Antibody substitutions against a DUF2442 protein

The target is a DUF2442 domain-containing protein from Bacteroidota: MENKIKIWFDESQIFIKTILGEQKSMPLKWFPKLLNASKEEREDYSISPFGIHWENIDEDLSFEGFNSFSK

The starting antibody Fv, numbered sequentially along each chain, is: VH: QVQLQQSGGGSVKPGGSLKLSCSASGFTVRSYLMSWVRQTPEKRLEWVASMMRSGTAFYPDTVKGRFTISRDTVKNIVYLQMSSLRSEDTAMYYCVRREGNDSYWGQGTTVTVSS VL: DVLLTQTPLSLPVSLGEQASISCRSSQSILSYSGTIYLEWYLQKPGQSPKLLIYKVSNRASGVPDRFSGSGSGTDFTLKISRVEAEDLGIYYCFQSSNGKSTFGGGTKLEIK

Predicted complex (target, then binder):
């Protein structure tokens, strides 16, 4: 099955919605490269078992980070 | 010819510290997710640290706050700094390159924590 | 945390027999993207673990076709259709879905 994770932003957070419908977030202020990135840069990412990688801005957010913050 | 050459193990008393090294050849450590996995005397395998390509690190709760993964991208070395060591940290420690459909393991380095 | 329970702990077989190893997870290991990152490793005596199977059923490079993986949900199986002497060692299942990675407890394959 191909990637079904959904990713979006507001002014202060990055959000994911998992294939099972769970919503998680992390503060963007922890990730200045994403905070300051253009819409096109934020949309150009890849998914691995460990998290999300933005090649053009060289940033990673780990799924462990989302899990830890959301609890 | 991907190779991971490990060093830095040894014996230490509880509460002590050690720094493990993993020298990589045939690839650039910055371009891959690098991990440390340990094997206990009972032959159980346990993941203990990972570093993503951008330098983001993460850990299981069992070692969080005590172990730190780091790297030197000029020398092409991955490190595991271990502090506040306990007897249950006694294990063979492996440096691992993680890649989609492949996994490359170093030769292992023994760490013994005993009174 | 995801617990992976392997059975049996020890598996004596004759050469040429089929071997089957079970791995059961304590909860779903469906990753956030819908992929199941379930792997099988073999550690031969005196060696580091080597990847056999990734994403439940895909053989890693150089792995003979007598090795096959299957499963879904929480139940996964590694099969060896005709055991050879070089297959001796400890087999581990492994999951890495959603960041925290865990291994099964291992199954020692012994040649009778």
């Amino acid at each position: 099955m191909e990637n079904k994770i959904k990713i979006w932003f507001d002014e202060s957070q990055i959000f994911i919605k998992t294939i099972l419908g769970e919503q998680k977030s992390m503060p963007l202020k922890w990730f200045p490269k994403l905070l300051n990135a253009s819409k096109e840069e934020r949309e150009d990412y890849s998914i691995s078992p460990f998290g999300i990688h933005w090649e053009n801005i060289d940033e990673d957010l780990s799924f462990e980070g989302f899990n830890s913050f959301s609890k | 010819q991907v190779q991971l050459q490990q060093s830095g193990g040894g014996s230490v008393k509880p509460g002590g510290s050690l720094k493990l090294s993993c020298s990589a050849s045939g690839f650039t450590v910055r371009s891959y997710l690098m991990s440390w996995v340990r094997q206990t005397p009972e032959k159980r395998l346990e993941w203990v640290a990972s570093m993503m390509r951008s330098g983001t690190a993460f850990y299981p709760d069992t070692v969080k706050g005590r172990f730190t993964i780091s790297r030197d991208t000029v020398k092409n070395i991955v490190y595991l700094q271990m502090s506040s060591l306990r007897s249950e940290d006694t294990a063979m420690y492996y440096c691992v390159r993680r890649e989609g459909n492949d996994s490359y393991w170093g030769q292992g380095t023994t760490v013994t924590v005993s009174s | 945390d995801v617990l992976l329970t392997q059975t049996p702990l020890s598996l004596p077989v004759s050469l040429g027999e089929q071997a089957s190893i079970s791995c059961r997870s304590s909860q779903s290991i469906l990753s956030y993207s819908g992929t199941i990152y379930l792997e099988w490793y073999l550690q031969k005596p005196g060696q580091s673990p080597k990847l056999l199977i990734y994403k439940v059923s895909n053989r890693a490079s150089g792995v003979p076709d007598r090795f096959s993986g299957s499963g879904s949900g929480t139940d996964f199986t590694l099969k060896i259709s005709r055991v050879e002497a070089e297959d001796l060692g400890i087999y581990y299942c492994f999951q890495s879905s959603n960041g925290k990675s865990t291994f099964g407890g291992g199954t020692k394959l012994e040649i009778k």

All structures and changes in binding described here are predicted, not measured.

Is light-chain S96R, in CDR-L3, predicted to bind more strongly, more weakly or the same? Much more weakly. The serine rests against target F50, and with arginine no reliable complex emerges. A long, charged side chain probably cannot fit beside that ring.

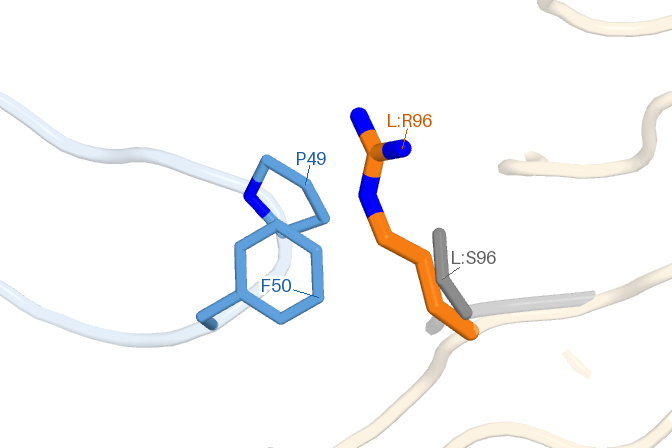
Light-chain S96R, overlaid on the earlier pose near target P49 and F50, with the old side chain gray, the new one orange and target residues blue. These views use one predicted model apiece and draw its polar contacts as dashes; the description keeps to bonds found in a majority of the models.

Do heavy-chain F58A and light-chain Y37F and S97A improve predicted binding? No, it worsens. Heavy-chain F58 in CDR-H2 lies against target F50, while light-chain Y37 in CDR-L1 meets target P49 and S97 in CDR-L3 grazes it. The variant's placement is uncertain. Losing the heavy-chain ring may matter, but the three effects cannot be separated.

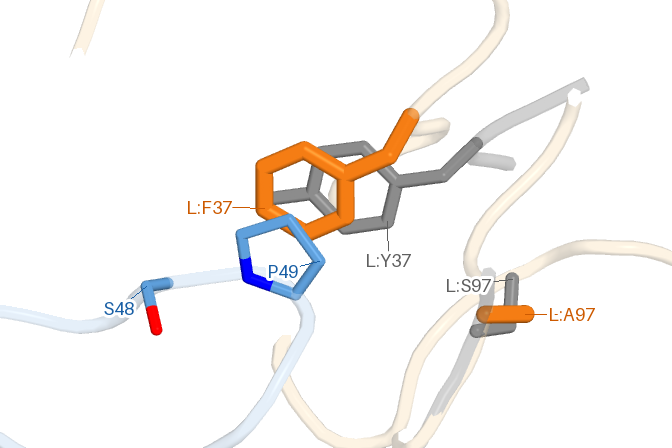
Light-chain Y37F and S97A with target S48 and P49.

In which direction do heavy-chain M52L and light-chain K100H push predicted binding? It stays about level. In CDR-H2, leucine keeps methionine's contacts with target F50 and D60 but misses S62. In CDR-L3, histidine leans on target E64, which lysine only brushes. The starting design stays in place.

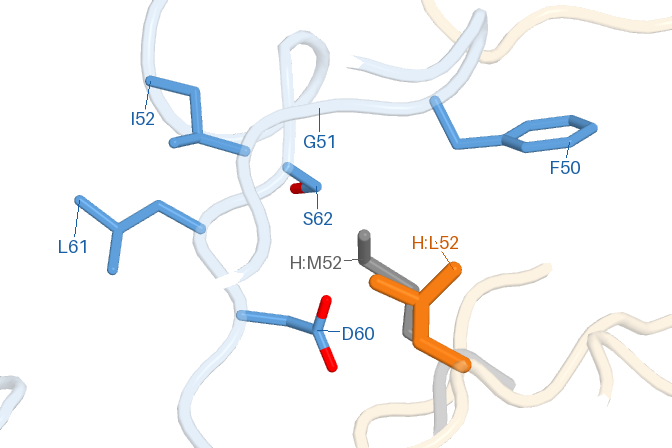
Heavy-chain M52L with target F50, D60 and S62.

Do heavy-chain G100D and light-chain Y37W and S97I make the modelled binder less effective? No, it is about equally effective. Tryptophan extends tyrosine's contact with target P49 to I47 and S48, while the CDR-H3 aspartate and the isoleucine only skim the target. Losses elsewhere, including the salt bridge from heavy-chain K64 to target E64, may offset this. None is kept.

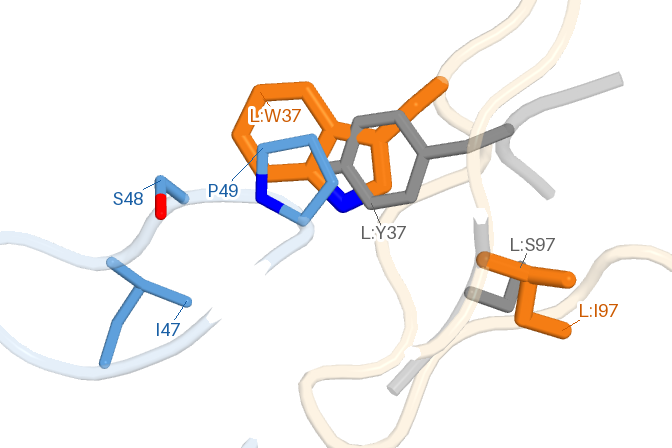
Light-chain Y37W and S97I with target I47, S48 and P49.

Is predicted binding diminished by light-chain Y32A? Yes, greatly. This CDR-L1 tyrosine nestles among target I16, T18, K24 and F63, hydrogen bonds to N67 and pairs its backbone with I19. Alanine yields no dependable complex, presumably because a methyl group cannot fill the ring's space.

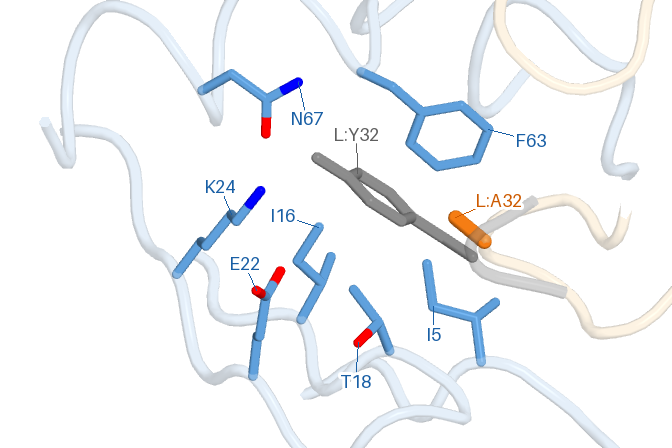
Light-chain Y32A with target I16, T18, K24, F63 and N67.

Are light-chain Y32R and Y37F together predicted to be stronger, weaker or unchanged? Far weaker, with no convincing docking. Arginine brings charge into tyrosine's partly hydrophobic site near target K24, and phenylalanine drops a hydroxyl near target P49. The alanine result makes light-chain position 32 the likelier cause.

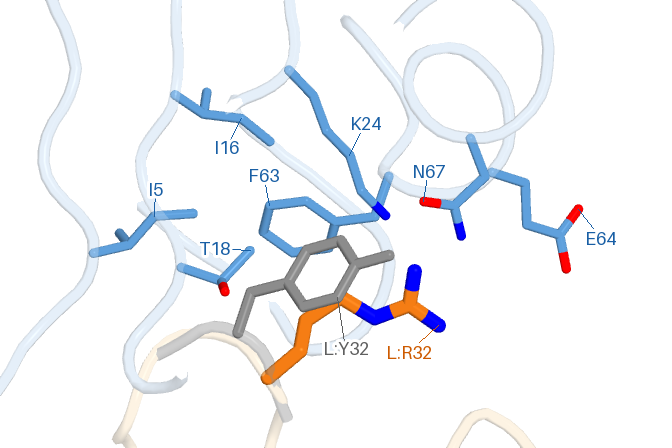
Light-chain Y32R with target I16, K24, F63 and N67.

Does light-chain S33D, in CDR-L1, improve predicted binding? Yes, it rises. Serine's backbone hydrogen bond with target K4 gives way to aspartate resting on target I47. Light-chain Y32 gains target F66 but loses K24, and light-chain N98 gains a hydrogen bond to target N67. Aspartate is no obvious partner for isoleucine, so the benefit may come from the loops resettling. This becomes the best design so far.

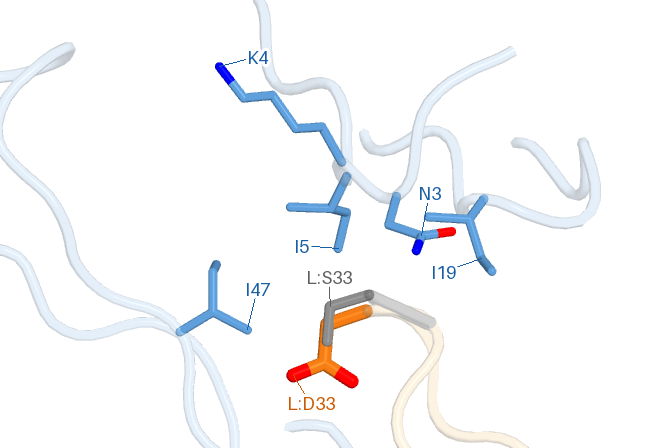
Light-chain S33D with target K4, I5 and I47.

Which way do heavy-chain M52R and light-chain G34L and G99V move predicted binding? Sharply downward, leaving no credible complex. Arginine puts charge where methionine covers target F50 and G51. Light-chain G34 in CDR-L1 brushes target I19, and G99 in CDR-L3 bonds backbone to backbone with target P49. Replacing either glycine could strain a loop, so the cause is unresolved.

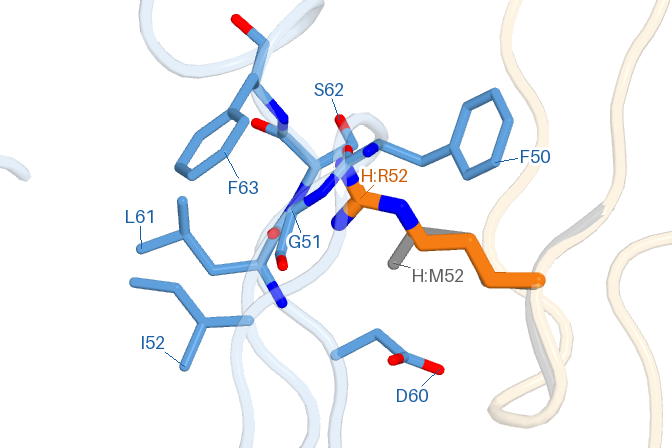
Heavy-chain M52R, overlaid on the earlier pose, with target F50, G51, D60 and S62.

Does heavy-chain F58G render the modelled binder less effective? Yes, it does. Phenylalanine touches target F50 and E64, whereas glycine holds no lasting contact, and heavy-chain K64 loses its salt bridge to target E64. The ring seems to help enclose target F50.

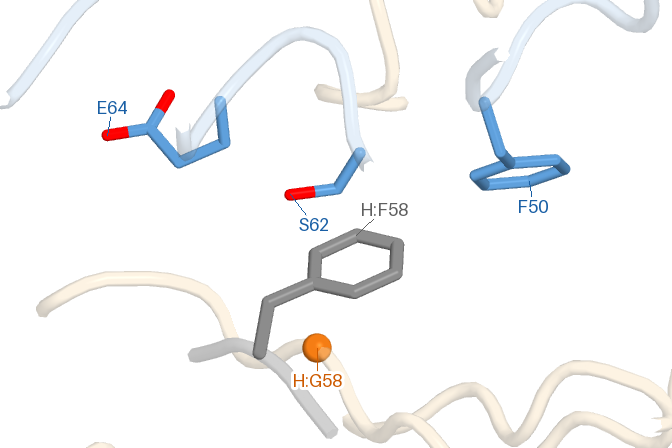
Heavy-chain F58G with target F50, S62 and E64.

Is predicted binding diminished by heavy-chain Y59F with light-chain L30F and S101E? Yes, it falls. In CDR-L1, leucine sits against target L20, but phenylalanine loses that contact. Heavy-chain position 59 in CDR-H2 loses its faint touch on target E64, and the CDR-L3 glutamate, like serine, only grazes target F50. The lost leucine contact is a plausible cause.

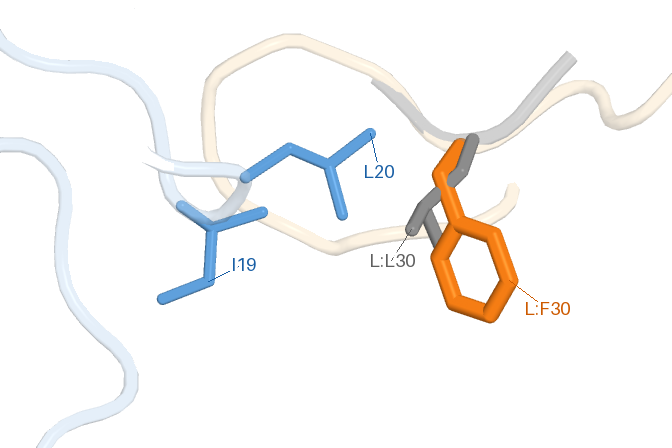
Light-chain L30F with target I19 and L20.

Do heavy-chain F58Y and light-chain S97L give a stronger, weaker or unchanged binder? A weaker one is predicted. Tyrosine keeps target F50, leaves E64 and hydrogen bonds to S62, while leucine, like serine, scarcely reaches target P49. Other CDR-H2 contacts reshuffle, without clearly explaining the decline.

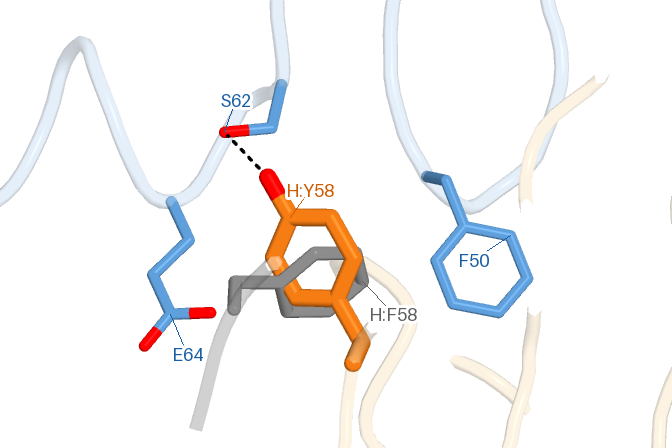
Heavy-chain F58Y with target F50, S62 and E64.

Do heavy-chain R30S and S54A with light-chain Y37W improve predicted binding? Yes, it goes up. The CDR-H1 serine gives up arginine's salt bridge to target D58. The CDR-H2 alanine loses a side-chain hydrogen bond to target D60 but keeps its backbone bond and its fit along D58 to D60. Tryptophan stays on target P49. Heavy-chain G55 and T56 add backbone bonds to target D60, suggesting a better-seated loop, though no one substitution can be credited. All three join the best design so far.

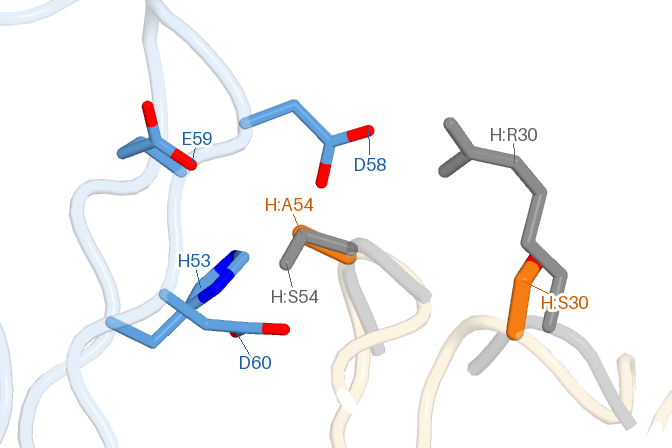
Heavy-chain S54A and R30S with target H53, D58, E59 and D60.

In which direction do heavy-chain G100D and light-chain K100R push predicted binding? Upward. Lysine lies against target E64, and arginine adds a salt bridge to this acidic helix residue. The aspartate, like glycine, has no steady target partner, though heavy-chain R53 gains a hydrogen bond to target S46. The bridge is a plausible but unisolated explanation, and both substitutions are kept.

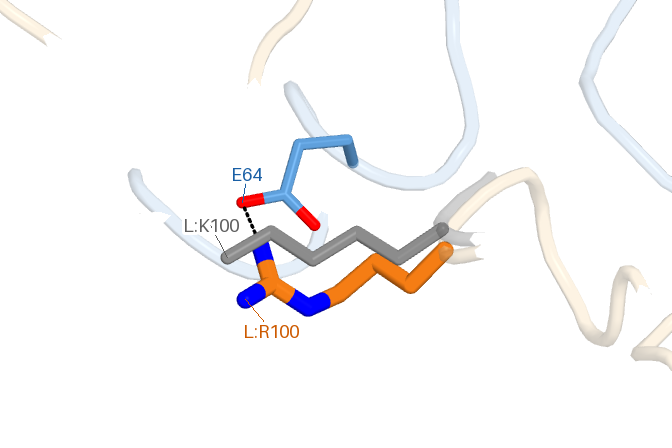
Light-chain K100R with target E64.

Do heavy-chain L33S and light-chain L30V and W37M make the modelled binder less effective? Yes, far less, and it finds no reliable placement. Heavy-chain L33 in CDR-H1 touches target F50, light-chain L30 meets target I19 and L20, and light-chain W37 covers target P49 and F50. Shrinking all three probably strips away too much hydrophobic contact.

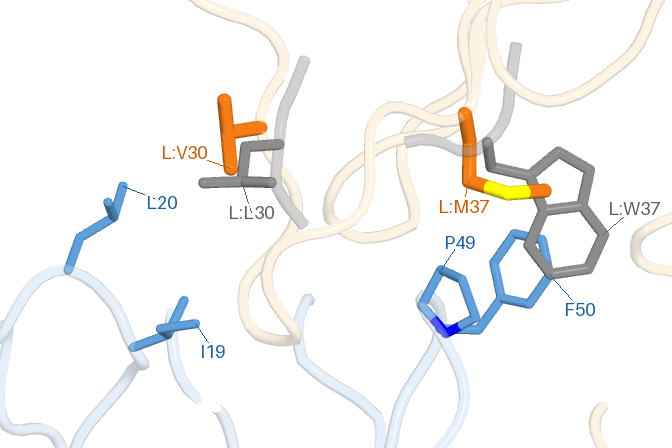
Light-chain W37M and L30V with target I19, L20, P49 and F50.

Is predicted binding diminished by heavy-chain L33W and light-chain S97I? No, it is enhanced. Leucine reaches only target F50, while tryptophan spans S48, P49 and F50. Isoleucine remains at the fringe of target P49, so the broad ring against this loop is the likelier contributor. Both enter the best design so far.

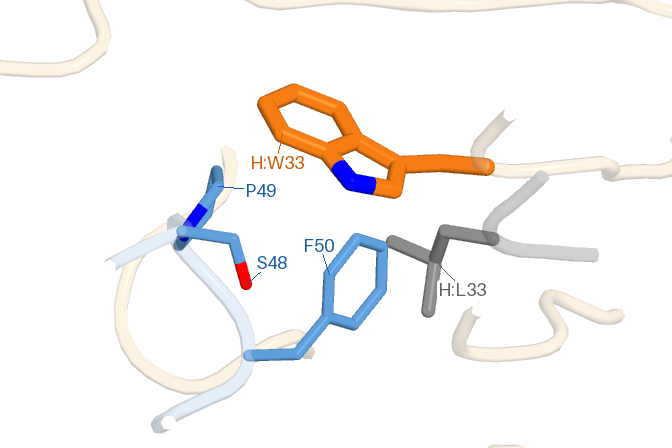
Heavy-chain L33W with target S48, P49 and F50.

Are heavy-chain W33Y and light-chain L30F and S96T predicted to be stronger, weaker or unchanged? Weaker. Tyrosine keeps target S48 and F50 and hydrogen bonds to S48, but loses P49. Phenylalanine retains target I19 and L20, and threonine retains P49. Reduced cover of the proline may contribute, though either light-chain substitution could too.

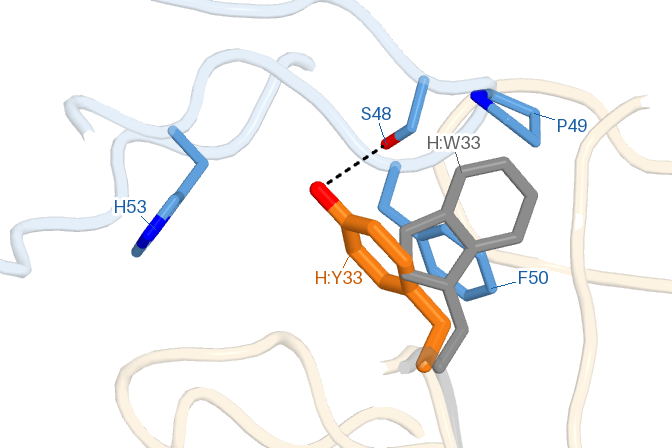
Heavy-chain W33Y with target S48, P49, F50 and H53.

Does light-chain G99K improve predicted binding? No, it is much worse. Glycine's backbone bonds to that of target P49, and lysine leaves no trustworthy complex. As with the earlier valine, a side chain here may crowd or distort the loop.

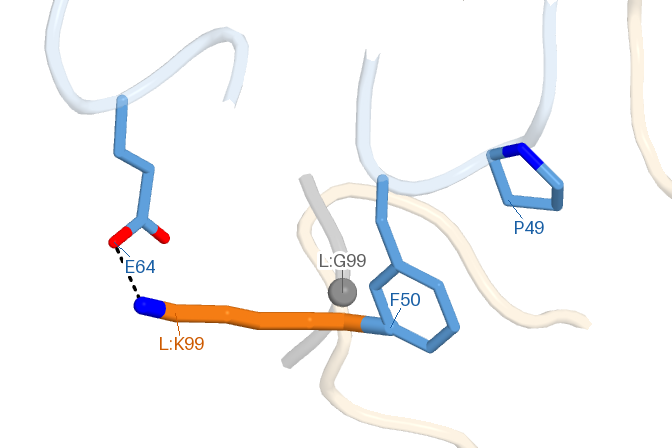
Light-chain G99K with target P49, F50 and E64.

Which way does heavy-chain W33E move predicted binding? Steeply downward. Glutamate holds none of tryptophan's contacts with target S48, P49 and F50. A charged group seems a poor substitute for a ring on this largely nonpolar patch.

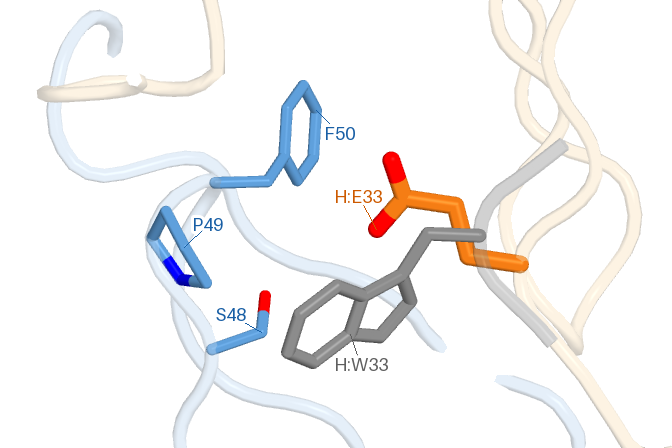
Heavy-chain W33E with target S48, P49 and F50.

The best design overall carries heavy-chain R30S, L33W, S54A and G100D and light-chain S33D, Y37W, S97I and K100R. It has a confidently modelled interface and is predicted to bind far better than the start: VH: QVQLQQSGGGSVKPGGSLKLSCSASGFTVSSYWMSWVRQTPEKRLEWVASMMRAGTAFYPDTVKGRFTISRDTVKNIVYLQMSSLRSEDTAMYYCVRREDNDSYWGQGTTVTVSS VL: DVLLTQTPLSLPVSLGEQASISCRSSQSILSYDGTIWLEWYLQKPGQSPKLLIYKVSNRASGVPDRFSGSGSGTDFTLKISRVEAEDLGIYYCFQSINGRSTFGGGTKLEIK

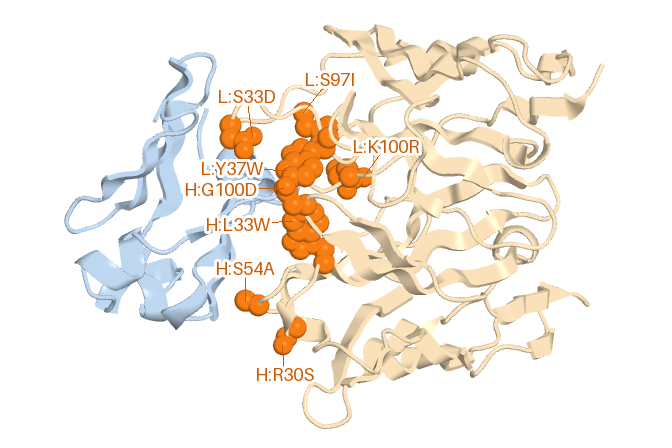
The final complex, with the target pale blue, the binder pale orange and side chains that differ from the start as orange spheres.

The predictions favor enclosing the target's P49 and F50 with nonpolar side chains: tryptophan at heavy-chain 33, phenylalanine at heavy-chain 58, methionine or perhaps leucine at heavy-chain 52, and tyrosine or tryptophan at light-chain 37. Next to them, they favor a small serine at light-chain 96 and glycine at 99, whose backbone bonds to target P49.

Around that core, they favor light-chain Y32 among target I16, T18 and F63, light-chain L30 against target I19 and L20, and light-chain D33 near target I47. Heavy-chain residues 54 to 56 hold target D60 through backbone hydrogen bonds. Arginine at light-chain 100 may help, although its bridge to target E64 is not among the final contacts.

The predictions disfavor removing the rings at light-chain 32 or heavy-chain 33 and 58, and putting charged side chains at heavy-chain 33 or light-chain 96 and 99. An extra side-chain hydrogen bond is no assurance of a predicted gain, and close nonpolar fit appears to be the better guide.